Sequence changes in an antibody Fv modelled against the PH domain of PLEKHF2

The target is the PH domain of human pleckstrin homology domain-containing family F member 2. The site is a surface of strands and loops rich in lysine and arginine. All structures and effects on binding described here are computed predictions, not measurements.

Target sequence: VLIGEGVLTKLCRKKPKARQFFLFNDILVYGNIVIQKKKYNKQHIIPLENVTIDSIKDEGDLRNGWLIKTPTKSFAVYAATATEKSEWMNHINKCVT

Starting Fv sequences: VH: QVQLVQSGAEVKKPGASVKVSCKVSGYTDDLAAMHWVRQAPGKGLEWMGGFTLIFRKAIYAQKFQGRVTMTEDTSTDTAYMELSSLRSEDTAVYYCATSNSIELYSSAFDPWGQGTLVTVSS VL: QSVVTQPPSVSAAPGQKVTISCSGSSSNIGRNGVSWYQQLPGTAPKLLIYDNSRRASGIPDRFSGSKSGTSATLGITGLQTGDEADYYCGTYDSSLKGNVFGGGTKLTVL

Co-folded model of the target and the binder:
């Protein structure tokens, strides 16, 4: 069941990039933003059963961020507003028991 | 798909410094940190520190604090580990290894470079 | 002395099963995931197991890992002569604020 979706800034090795995120009750999915209505080029599917999240302190231009930790990787995402961050984190926490 | 190729073996005298390079190819967005691990001849693995590629922040094992510097040149996709004030017990094979975790808590290092032998002798 | 200990050696015949232990404390294995590495003679370490029990890509299922309390175990079934190597566990230690490895276990296949 889809819980929510939106664009978050994901930190990547060389620079931050915008990514489309979809939260379902049991998985988190993200991929490249498809401008021309082409479907997702490279989707990343993260099972939520072993995911934890932690808030990240605001620093300079990197604001409203949190860390997503999974068994295979961890990465940082940043929302546009503090309210959006709080909503995302609350919804993710509800899904990960 | 990520491959790590390290610089060649080096022979140094006590008191000198060495800078080992680790060239990264086959990038993915998931590559988050570079770690450095050494192994003295006939001995086990010893973690020296890690460099978060995204935050560009290094954390060093206490044993090496003050003697080691870990950096990356993003224009050449090359990570560096520099160890100063070399002593004979620093003779070891030095490995670079990657992690998909930006914090240093997840110690799943894959892949590893081929290793660089550094010999410190007078 | 590493804060995480392993037996220095183990041996078994081809086709048999062997286990390698990794003993730590609440500041390391008790709180953090454990990884296992194989180091064949003259080569770099290779990741076998991460997050206690997950196999790395390309690792056959005769390699397994588990954790209980402050101890972890690597299991190898159907031993082959090519399994002769040094094996290391690794984890994070919150007291040292760094990654630690066990001292290594030499596996001899007789």
């Amino acid at each position: 069941v889809l819980i929510g979706e939106g664009v978050l800034t994901k930190l990547c090795r060389k620079k931050p990039k915008a990514r489309q995120f979809f939260l379902f009750n049991d998985i988190l999915v993200y991929g490249n933003i498809v401008i021309q209505k082409k479907k997702y080029n490279k989707q990343h599917i993260i099972p939520l059963e072993n995911v934890t999240i932690d808030s990240i302190k605001d620093e300079g231009d990197l604001r409203n961020g949190w860390l997503i930790k999974t068994p295979t990787k961890s990465f940082a995402v940043y929302a546009a507003t503090a309210t959006e961050k709080s909503e995302w984190m609350n919804h993710i926490n509800k899904c990960v028991t | 798909q990520v491959q790590l190729v390290q610089s060649g073996a080096e022979v140094k005298k006590p008191g000198a410094s060495v800078k080992v390079s680790c060239k990264v190819s086959g990038y993915t967005d998931d590559l988050a940190a570079m770690h450095w691990v050494r192994q003295a001849p006939g001995k086990g693995l010893e973690w020296m520190g890690g460099f978060t590629l995204i935050f560009r922040k290094a954390i060093y094992a206490q044993k090496f604090q003050g003697r080691v510097t870990m950096t990356e040149d993003t224009s050449t996709d090359t990570a560096y580990m520099e160890l100063s004030s070399l002593r004979s017990e620093d003779t070891a094979v030095y490995y670079c290894a990657t992690s998909n975790s930006i914090e240093l808590y997840s110690s799943a290092f894959d892949p590893w470079g081929q290793g660089t032998l550094v010999t410190v002798s007078s | 002395q590493s804060v995480v200990t392993q037996p220095p050696s183990v041996s078994a015949a081809p086709g048999q099963k062997v286990t390698i232990s990794c003993s730590g404390s609440s500041s390391n294995i008790g709180r953090n995931g454990v990884s296992w590495y194989q180091q064949l003679p003259g080569t770099a370490p290779k990741l076998l197991i991460y997050d206690n029990s997950r196999r790395a890509s390309g690792i056959p299922d005769r390699f397994s890992g588990s954790k209980s309390g402050t101890s972890a175990t690597l299991g190898i079934t159907g031993l082959q002569t090519g399994d002769e190597a040094d094996y290391y566990c690794g984890t994070y230690d919150s007291s040292l604020k760094g990654n630690v490895f066990g001292g290594g276990t030499k596996l001899t296949v007789l």

Numbering is sequential along each chain and follows no antibody scheme. In the starting model, heavy-chain CDR-H1 and CDR-H2 meet the target around Leu11 to Lys14, CDR-H3 lies along target Lys73 to Phe75, and the light chain touches target Pro71 and Thr72. Each variant is made from, and compared with, the parent, meaning the best design so far.

With heavy-chain p.Asp29Glu, the predicted interface is about as good as the parent's. In CDR-H1, Asp29 packs against target Cys12 and forms salt bridges with target Lys17 and Arg19. Glutamate, one methylene longer, keeps both bridges but loses the packing, and heavy-chain Tyr27 loses contact with target Arg13. Retaining the charge appears sufficient here. The parent is unchanged.

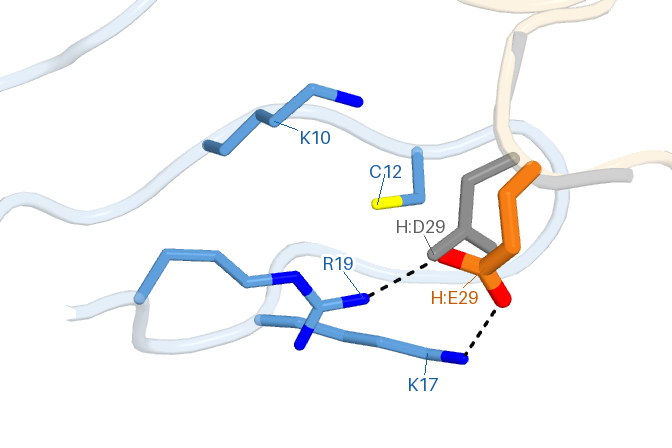
Heavy-chain p.Asp29Glu with target Lys10, Cys12, Lys17 and Arg19; in close-ups the old side chain is gray, the new one orange and target residues blue. Only one of the repeated predictions is pictured each time, with dashes for its possible hydrogen bonds; only those that persist from model to model count as bonds in the text.

With heavy-chain p.Asp30Gln, predicted affinity decreases. Asp30, also in CDR-H1, rests against target Lys73 and forms a salt bridge with it. Glutamine can hydrogen-bond but has no charge, so loss of that ion pair is a plausible cause. The variant cannot be placed reliably on the target and is dropped.

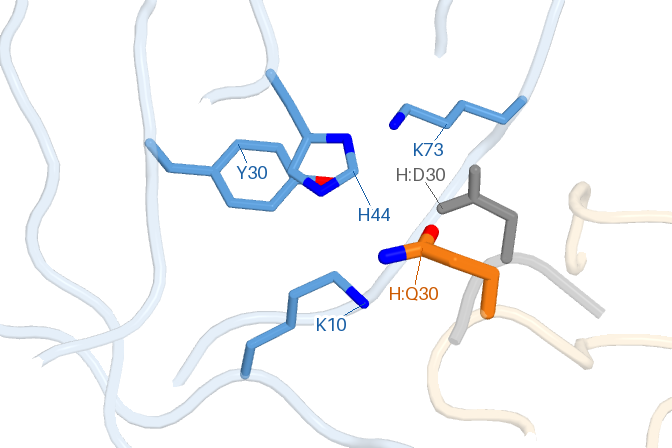
Heavy-chain p.Asp30Gln with target Lys10, Tyr30, His44 and Lys73.

The heavy-chain variant p.Leu31Tyr + p.Glu103Asp is predicted to preserve binding. Tyr31 in CDR-H1 retains the leucine's packing on target Arg13 and adds a hydrogen bond to it. In CDR-H3, Glu103 lies against target Lys69 and hydrogen-bonds to target Ser74, whereas the shorter aspartate only grazes them. Nearby, heavy-chain CDR-H2 gains packing on target Lys14 and Lys15, while heavy-chain Ile102 loses it on target Leu67. Gains and losses may cancel, and neither change is kept.

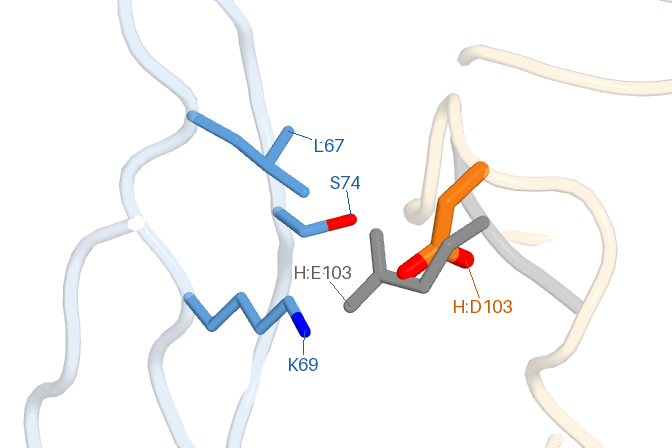
Heavy-chain p.Glu103Asp with target Leu67, Lys69 and Ser74.

In silico, heavy-chain p.Ser101Tyr + p.Glu103Leu looks like a downgrade. Ser101 in CDR-H3 only brushes target Lys73 and Ser74, and tyrosine adds considerable bulk there. Leucine can neither make Glu103's hydrogen bond nor complement the nearby target Lys69. Either change could be responsible, and the variant, which has no dependable pose, is set aside.

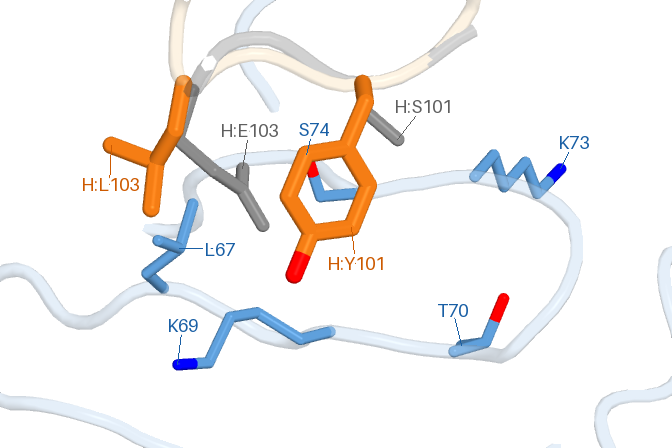
Heavy-chain p.Ser101Tyr + p.Glu103Leu with target Leu67, Lys69, Thr70, Lys73 and Ser74.

Heavy-chain p.Asp29Met + p.Ile102Thr is a predicted setback. Methionine cannot form the salt bridges to target Lys17 and Arg19. Threonine offers less hydrophobic surface than Ile102, which packs on target Leu67 and Phe75 while its backbone hydrogen-bonds to target Ser74. The binding mode becomes uncertain, the two effects cannot be separated, and the parent stays.

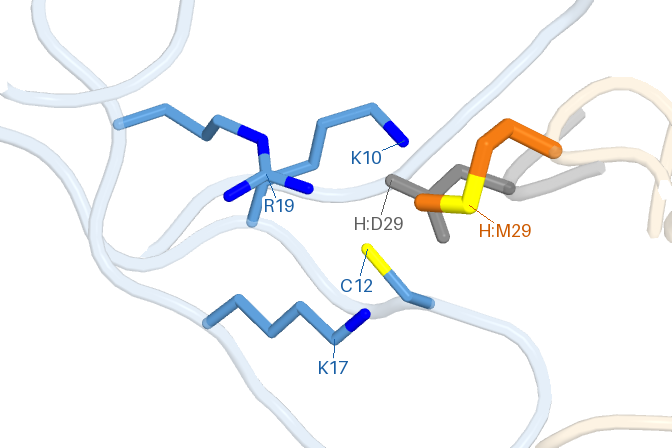
Heavy-chain p.Asp29Met, with the variant laid onto the parent's pose, beside target Lys10, Cys12, Lys17 and Arg19.

The interface of heavy-chain p.Asp29Glu + p.Ile102Asn is likely on a par with the parent's. Glu29 bridges target Lys10 and Arg19, giving up target Lys17 and Cys12. Asn102 loses the packing on target Leu67 and Phe75 but keeps the backbone hydrogen bond to target Ser74 and adds a bond to that residue's backbone. Hydrophobic packing at this position therefore seems replaceable, at least alongside Glu29. The variant is not retained.

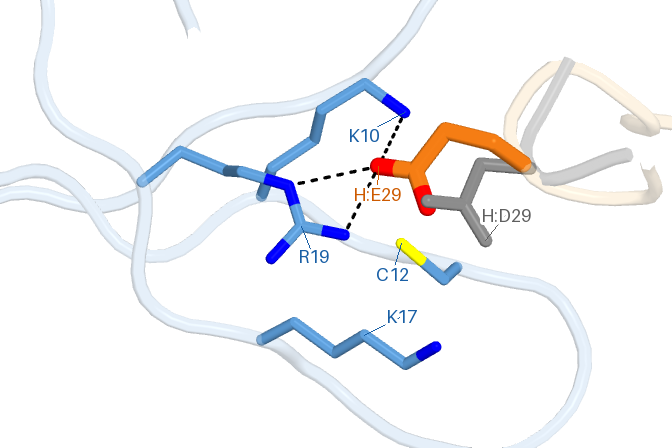
Heavy-chain p.Asp29Glu with target Lys10, Cys12, Lys17 and Arg19.

With heavy-chain p.Glu103Tyr, affinity will probably fall. An aromatic ring replaces the carboxylate that lies against target Lys69 and bonds to target Ser74, and no reliable complex emerges. Since aspartate was tolerated in a double variant despite little contact, negative charge or modest size may matter more than the hydrogen bond itself. The change is discarded.

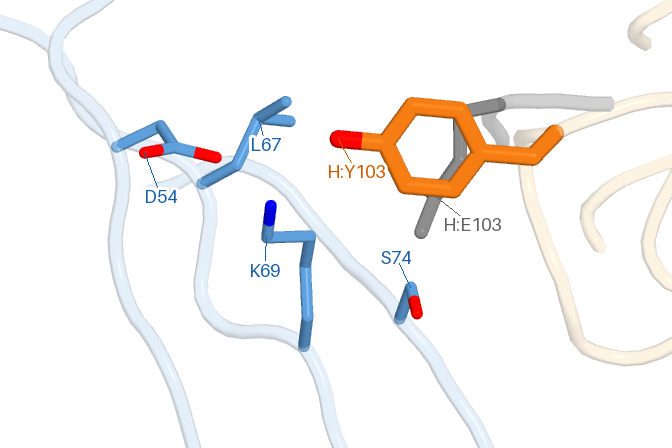
Heavy-chain p.Glu103Tyr with target Asp54, Leu67, Lys69 and Ser74.

The heavy-chain variant p.Asp30Trp shows diminished binding in the prediction. Tryptophan puts a large neutral ring where aspartate pairs with target Lys73, and its placement is uncertain. Glutamine and tryptophan differ greatly in shape, so their shared lack of negative charge is the simplest explanation. Asp30 is kept.

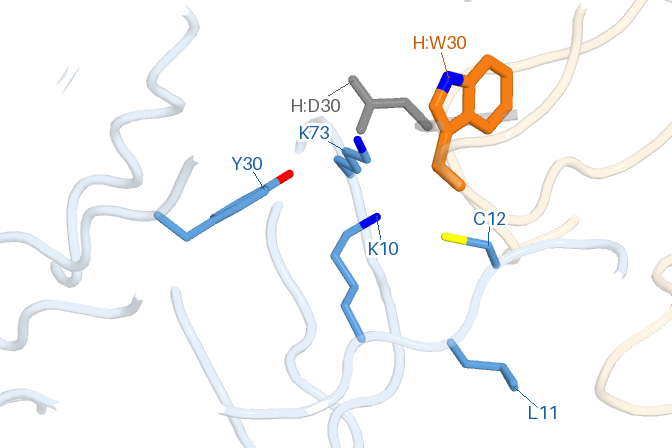
Heavy-chain p.Asp30Trp with target Lys10, Leu11, Cys12, Tyr30 and Lys73.

When modelled, heavy-chain p.Asn100Asp appears to be a step down. Asn100 in CDR-H3 packs on target Lys73 and shares a backbone-to-backbone hydrogen bond with target Ser74. Aspartate is nearly the same shape and might seem suited to a neighbouring lysine, yet it yields no trustworthy pose. The contacts do not explain this result. The parent stands.

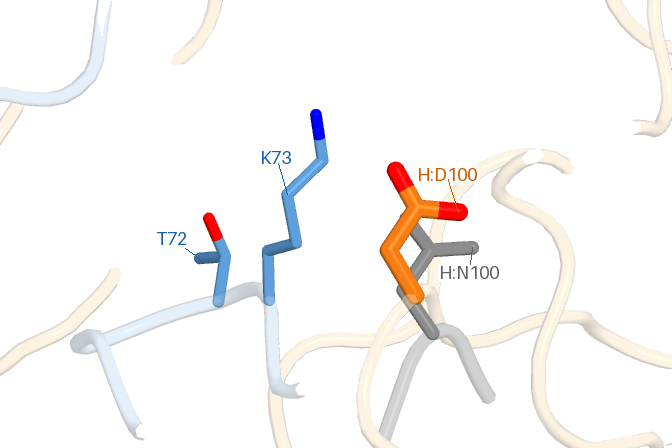
Heavy-chain p.Asn100Asp with target Thr72 and Lys73.

Heavy-chain p.Thr28Asp + light-chain p.Asp51Tyr is a large predicted improvement. In CDR-L2, Asp51 scarcely reaches target Pro71, whereas tyrosine packs against both Pro71 and target Asn50; aromatic rings commonly sit well against proline. In CDR-H1, Thr28 has no steady contact, and Asp28 only skims target Arg13, although its charge suits this basic loop. Backbone hydrogen bonds form from heavy-chain Gly26 to target Arg13 and between heavy-chain Ile102 and target Ser74, while Arg13 loses its contacts with heavy-chain Tyr27, Leu53 and Glu72. Neither change is tested alone, so credit belongs to the pair. This variant becomes the parent.

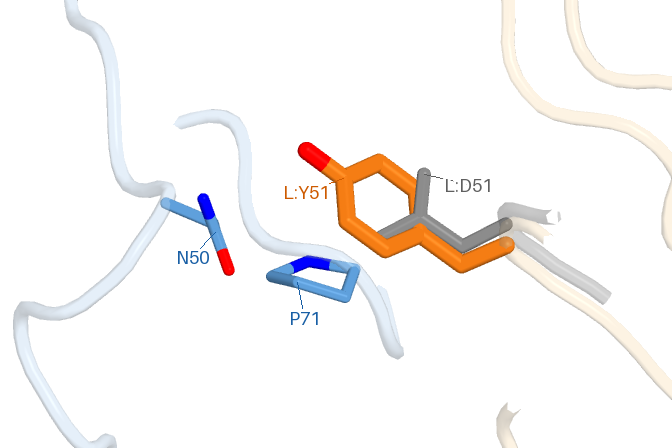
Light-chain p.Asp51Tyr with target Asn50 and Pro71.

On this parent, heavy-chain p.Asp29Glu gives an interface that is likely better. Asp29 bridges target Lys17 and Arg19; glutamate bridges target Lys10 and Arg19 instead. It also keeps the packing on target Cys12 and a backbone hydrogen bond with target Arg13, although heavy-chain Ile54 and Ile102 each lose a contact. The same change was neutral in the starting design, where it lost Cys12, which suggests that the longer acid helps only when the loop is suitably seated. The change is carried into the new parent.

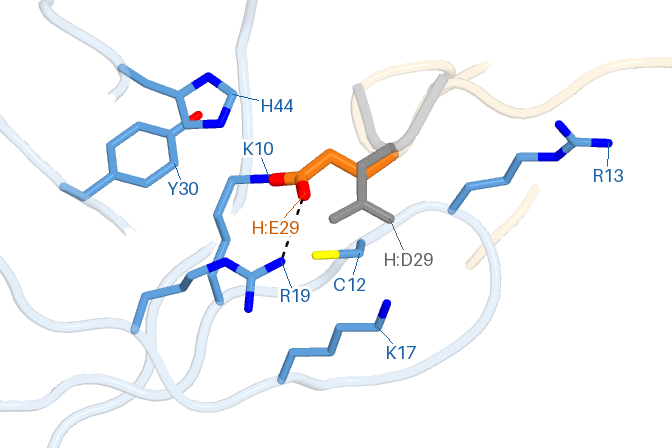
Heavy-chain p.Asp29Glu with target Lys10, Cys12, Arg13, Lys17, Arg19, Tyr30 and His44.

With heavy-chain p.Asp30Arg + p.Ser101Thr, affinity is expected to drop sharply. Asp30 now bridges both target Lys10 and Lys73, so arginine would bring a positive charge between two others. Threonine adds a methyl group where Ser101 lightly touches target Lys73 and Ser74. Charge reversal is the likelier cause, given the other results at position 30, but it is not isolated. The variant has no reliable pose and is dropped.

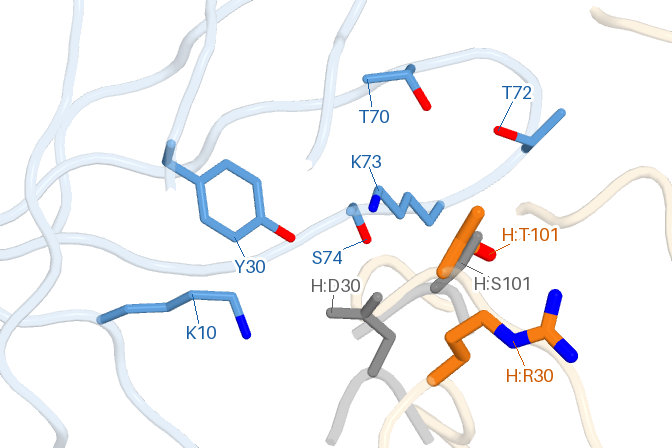
Heavy-chain p.Ser101Thr + p.Asp30Arg with target Lys10, Tyr30, Thr70, Thr72, Lys73 and Ser74.

The heavy-chain variant p.Tyr27Leu + p.Glu29Arg has greatly diminished predicted binding. Leucine removes the CDR-H1 ring that packs on target Arg13 in this parent. Arginine replaces the acid bridging target Lys10 and Arg19 and would be expected to repel both. Either could contribute, and the complex cannot be modelled with confidence. Neither change is kept.

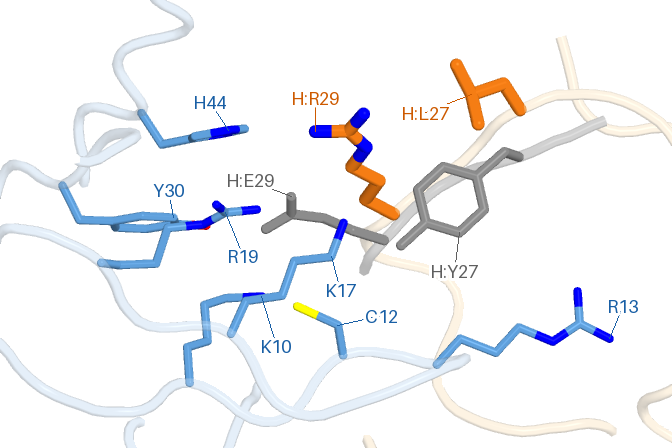
Heavy-chain p.Glu29Arg + p.Tyr27Leu with target Lys10, Cys12, Arg13, Lys17, Arg19, Tyr30 and His44.

In the model, heavy-chain p.Glu29Asp + p.Ile102Pro looks like a major downgrade. Asp29 returns from target Lys10 to Lys17 and loses the backbone bond with target Arg13. Proline preserves the isoleucine's packing on target Leu67 and Ser74, but it has no backbone NH, and the hydrogen bond to Ser74 disappears. Heavy-chain Gly26 and Glu103 also lose their hydrogen bonds. Undoing a favorable change and disturbing the CDR-H3 backbone probably both contribute. The parent is retained.

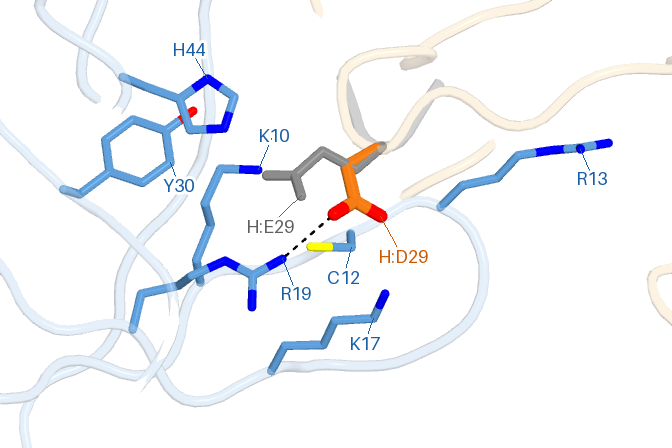
Heavy-chain p.Glu29Asp with target Lys10, Cys12, Arg13, Lys17, Arg19, Tyr30 and His44.

Heavy-chain p.Gly26Asp + p.Ile102Val amounts to a computed setback. Val102 keeps the backbone bond to target Ser74 and trades packing on target Leu67 for Phe75. Asp26 makes no steady contact, whereas the glycine backbone bonds to target Arg13. Heavy-chain Glu29 also loses its backbone bond with Arg13, and heavy-chain Asp30 its bridge to target Lys10. Glycine may permit a CDR-H1 conformation that aspartate disfavors, though a cost from valine cannot be excluded. The variant is set aside.

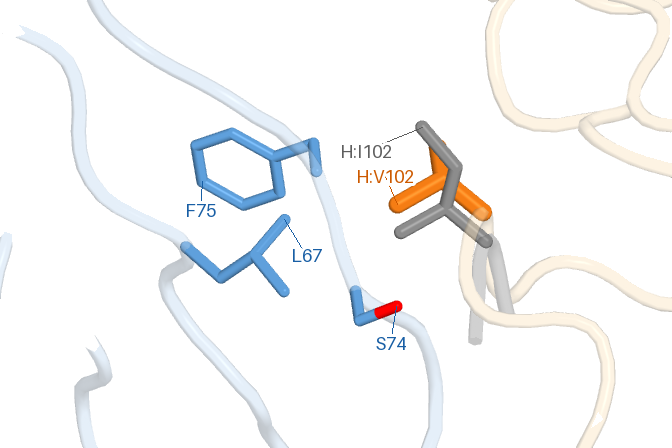
Heavy-chain p.Ile102Val with target Leu67, Ser74 and Phe75.

The interface of heavy-chain p.Ile54Glu + p.Glu103Tyr is likely far worse than the parent's. Ile54 in CDR-H2 packs on target Leu11, a hydrophobic contact poorly suited to a carboxylate. Tyr103 replaces the glutamate that bonds to target Ser74 and was already unfavorable alone in the starting design, so the effect of Glu54 is unresolved. No dependable pose is found, and the parent stays.

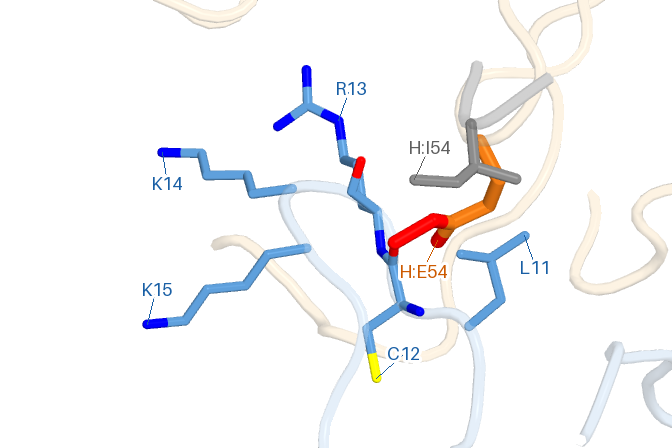
Heavy-chain p.Ile54Glu with target Leu11, Cys12, Arg13, Lys14 and Lys15.

With heavy-chain p.Asn100Lys + p.Ser101His, affinity will probably increase. Lys100 keeps the asparagine's packing on target Lys73 and its backbone bond with target Ser74, so a positive side chain is tolerated here. His101 packs on both residues and hydrogen-bonds to Ser74, where serine makes only slight contact. Heavy-chain Ile54 also gains packing on target Lys14 and Lys15, and heavy-chain Lys57 forms a salt bridge with target Glu59. Histidine supplies the new local contacts, but its effect is not separated from that of lysine. Both changes are kept.

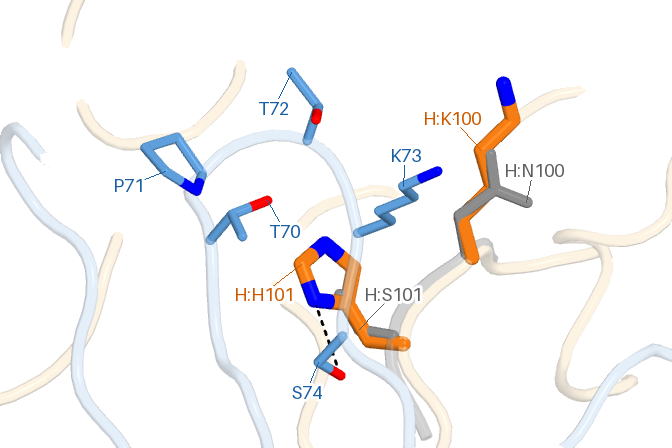
Heavy-chain p.Asn100Lys + p.Ser101His with target Thr70, Pro71, Thr72, Lys73 and Ser74.

This variant is the best design overall, with a confidently modelled interface predicted to be far better than the starting one. It carries heavy-chain p.Thr28Asp + p.Asp29Glu + p.Asn100Lys + p.Ser101His and light-chain p.Asp51Tyr.

Final Fv sequences: VH: QVQLVQSGAEVKKPGASVKVSCKVSGYDEDLAAMHWVRQAPGKGLEWMGGFTLIFRKAIYAQKFQGRVTMTEDTSTDTAYMELSSLRSEDTAVYYCATSKHIELYSSAFDPWGQGTLVTVSS VL: QSVVTQPPSVSAAPGQKVTISCSGSSSNIGRNGVSWYQQLPGTAPKLLIYYNSRRASGIPDRFSGSKSGTSATLGITGLQTGDEADYYCGTYDSSLKGNVFGGGTKLTVL

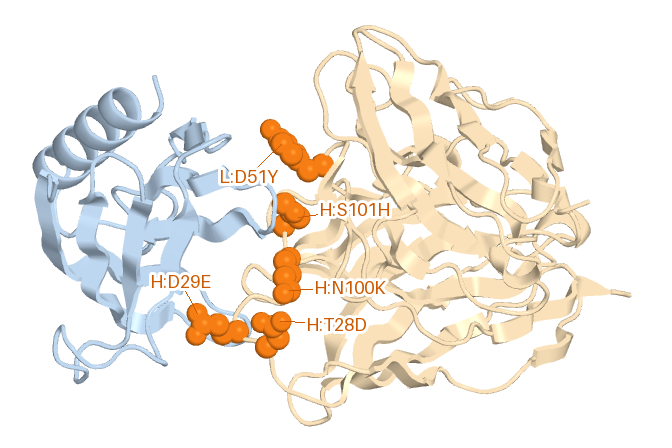
The whole final complex, with the target pale blue, the binder pale orange and side chains that differ from the start shown as orange spheres.

For this target, the predictions favor an acidic CDR-H1, with heavy-chain Glu29 and Asp30 pairing with target Lys10, Arg19 and Lys73, and Gly26 bonding through its backbone to target Arg13. In CDR-H3, they favor backbone hydrogen bonds from heavy-chain positions 100 and 102 to target Ser74, the Lys100 and His101 pair, and an acid at 103. Light-chain Tyr51 against target Asn50 and Pro71 is favored in combination with heavy-chain Asp28. Hydrophobic heavy-chain Ile54 and Phe55 cover target Leu11, although their importance is not tested in isolation.

The predictions disfavor neutral or basic residues at heavy-chain positions 29 and 30, large uncharged residues at 103, proline at 102 and replacement of Gly26, though several of these were seen only in double variants. Added negative charge is not favored everywhere on this basic surface: aspartate at heavy-chain position 100 lowers predicted affinity even beside a target lysine.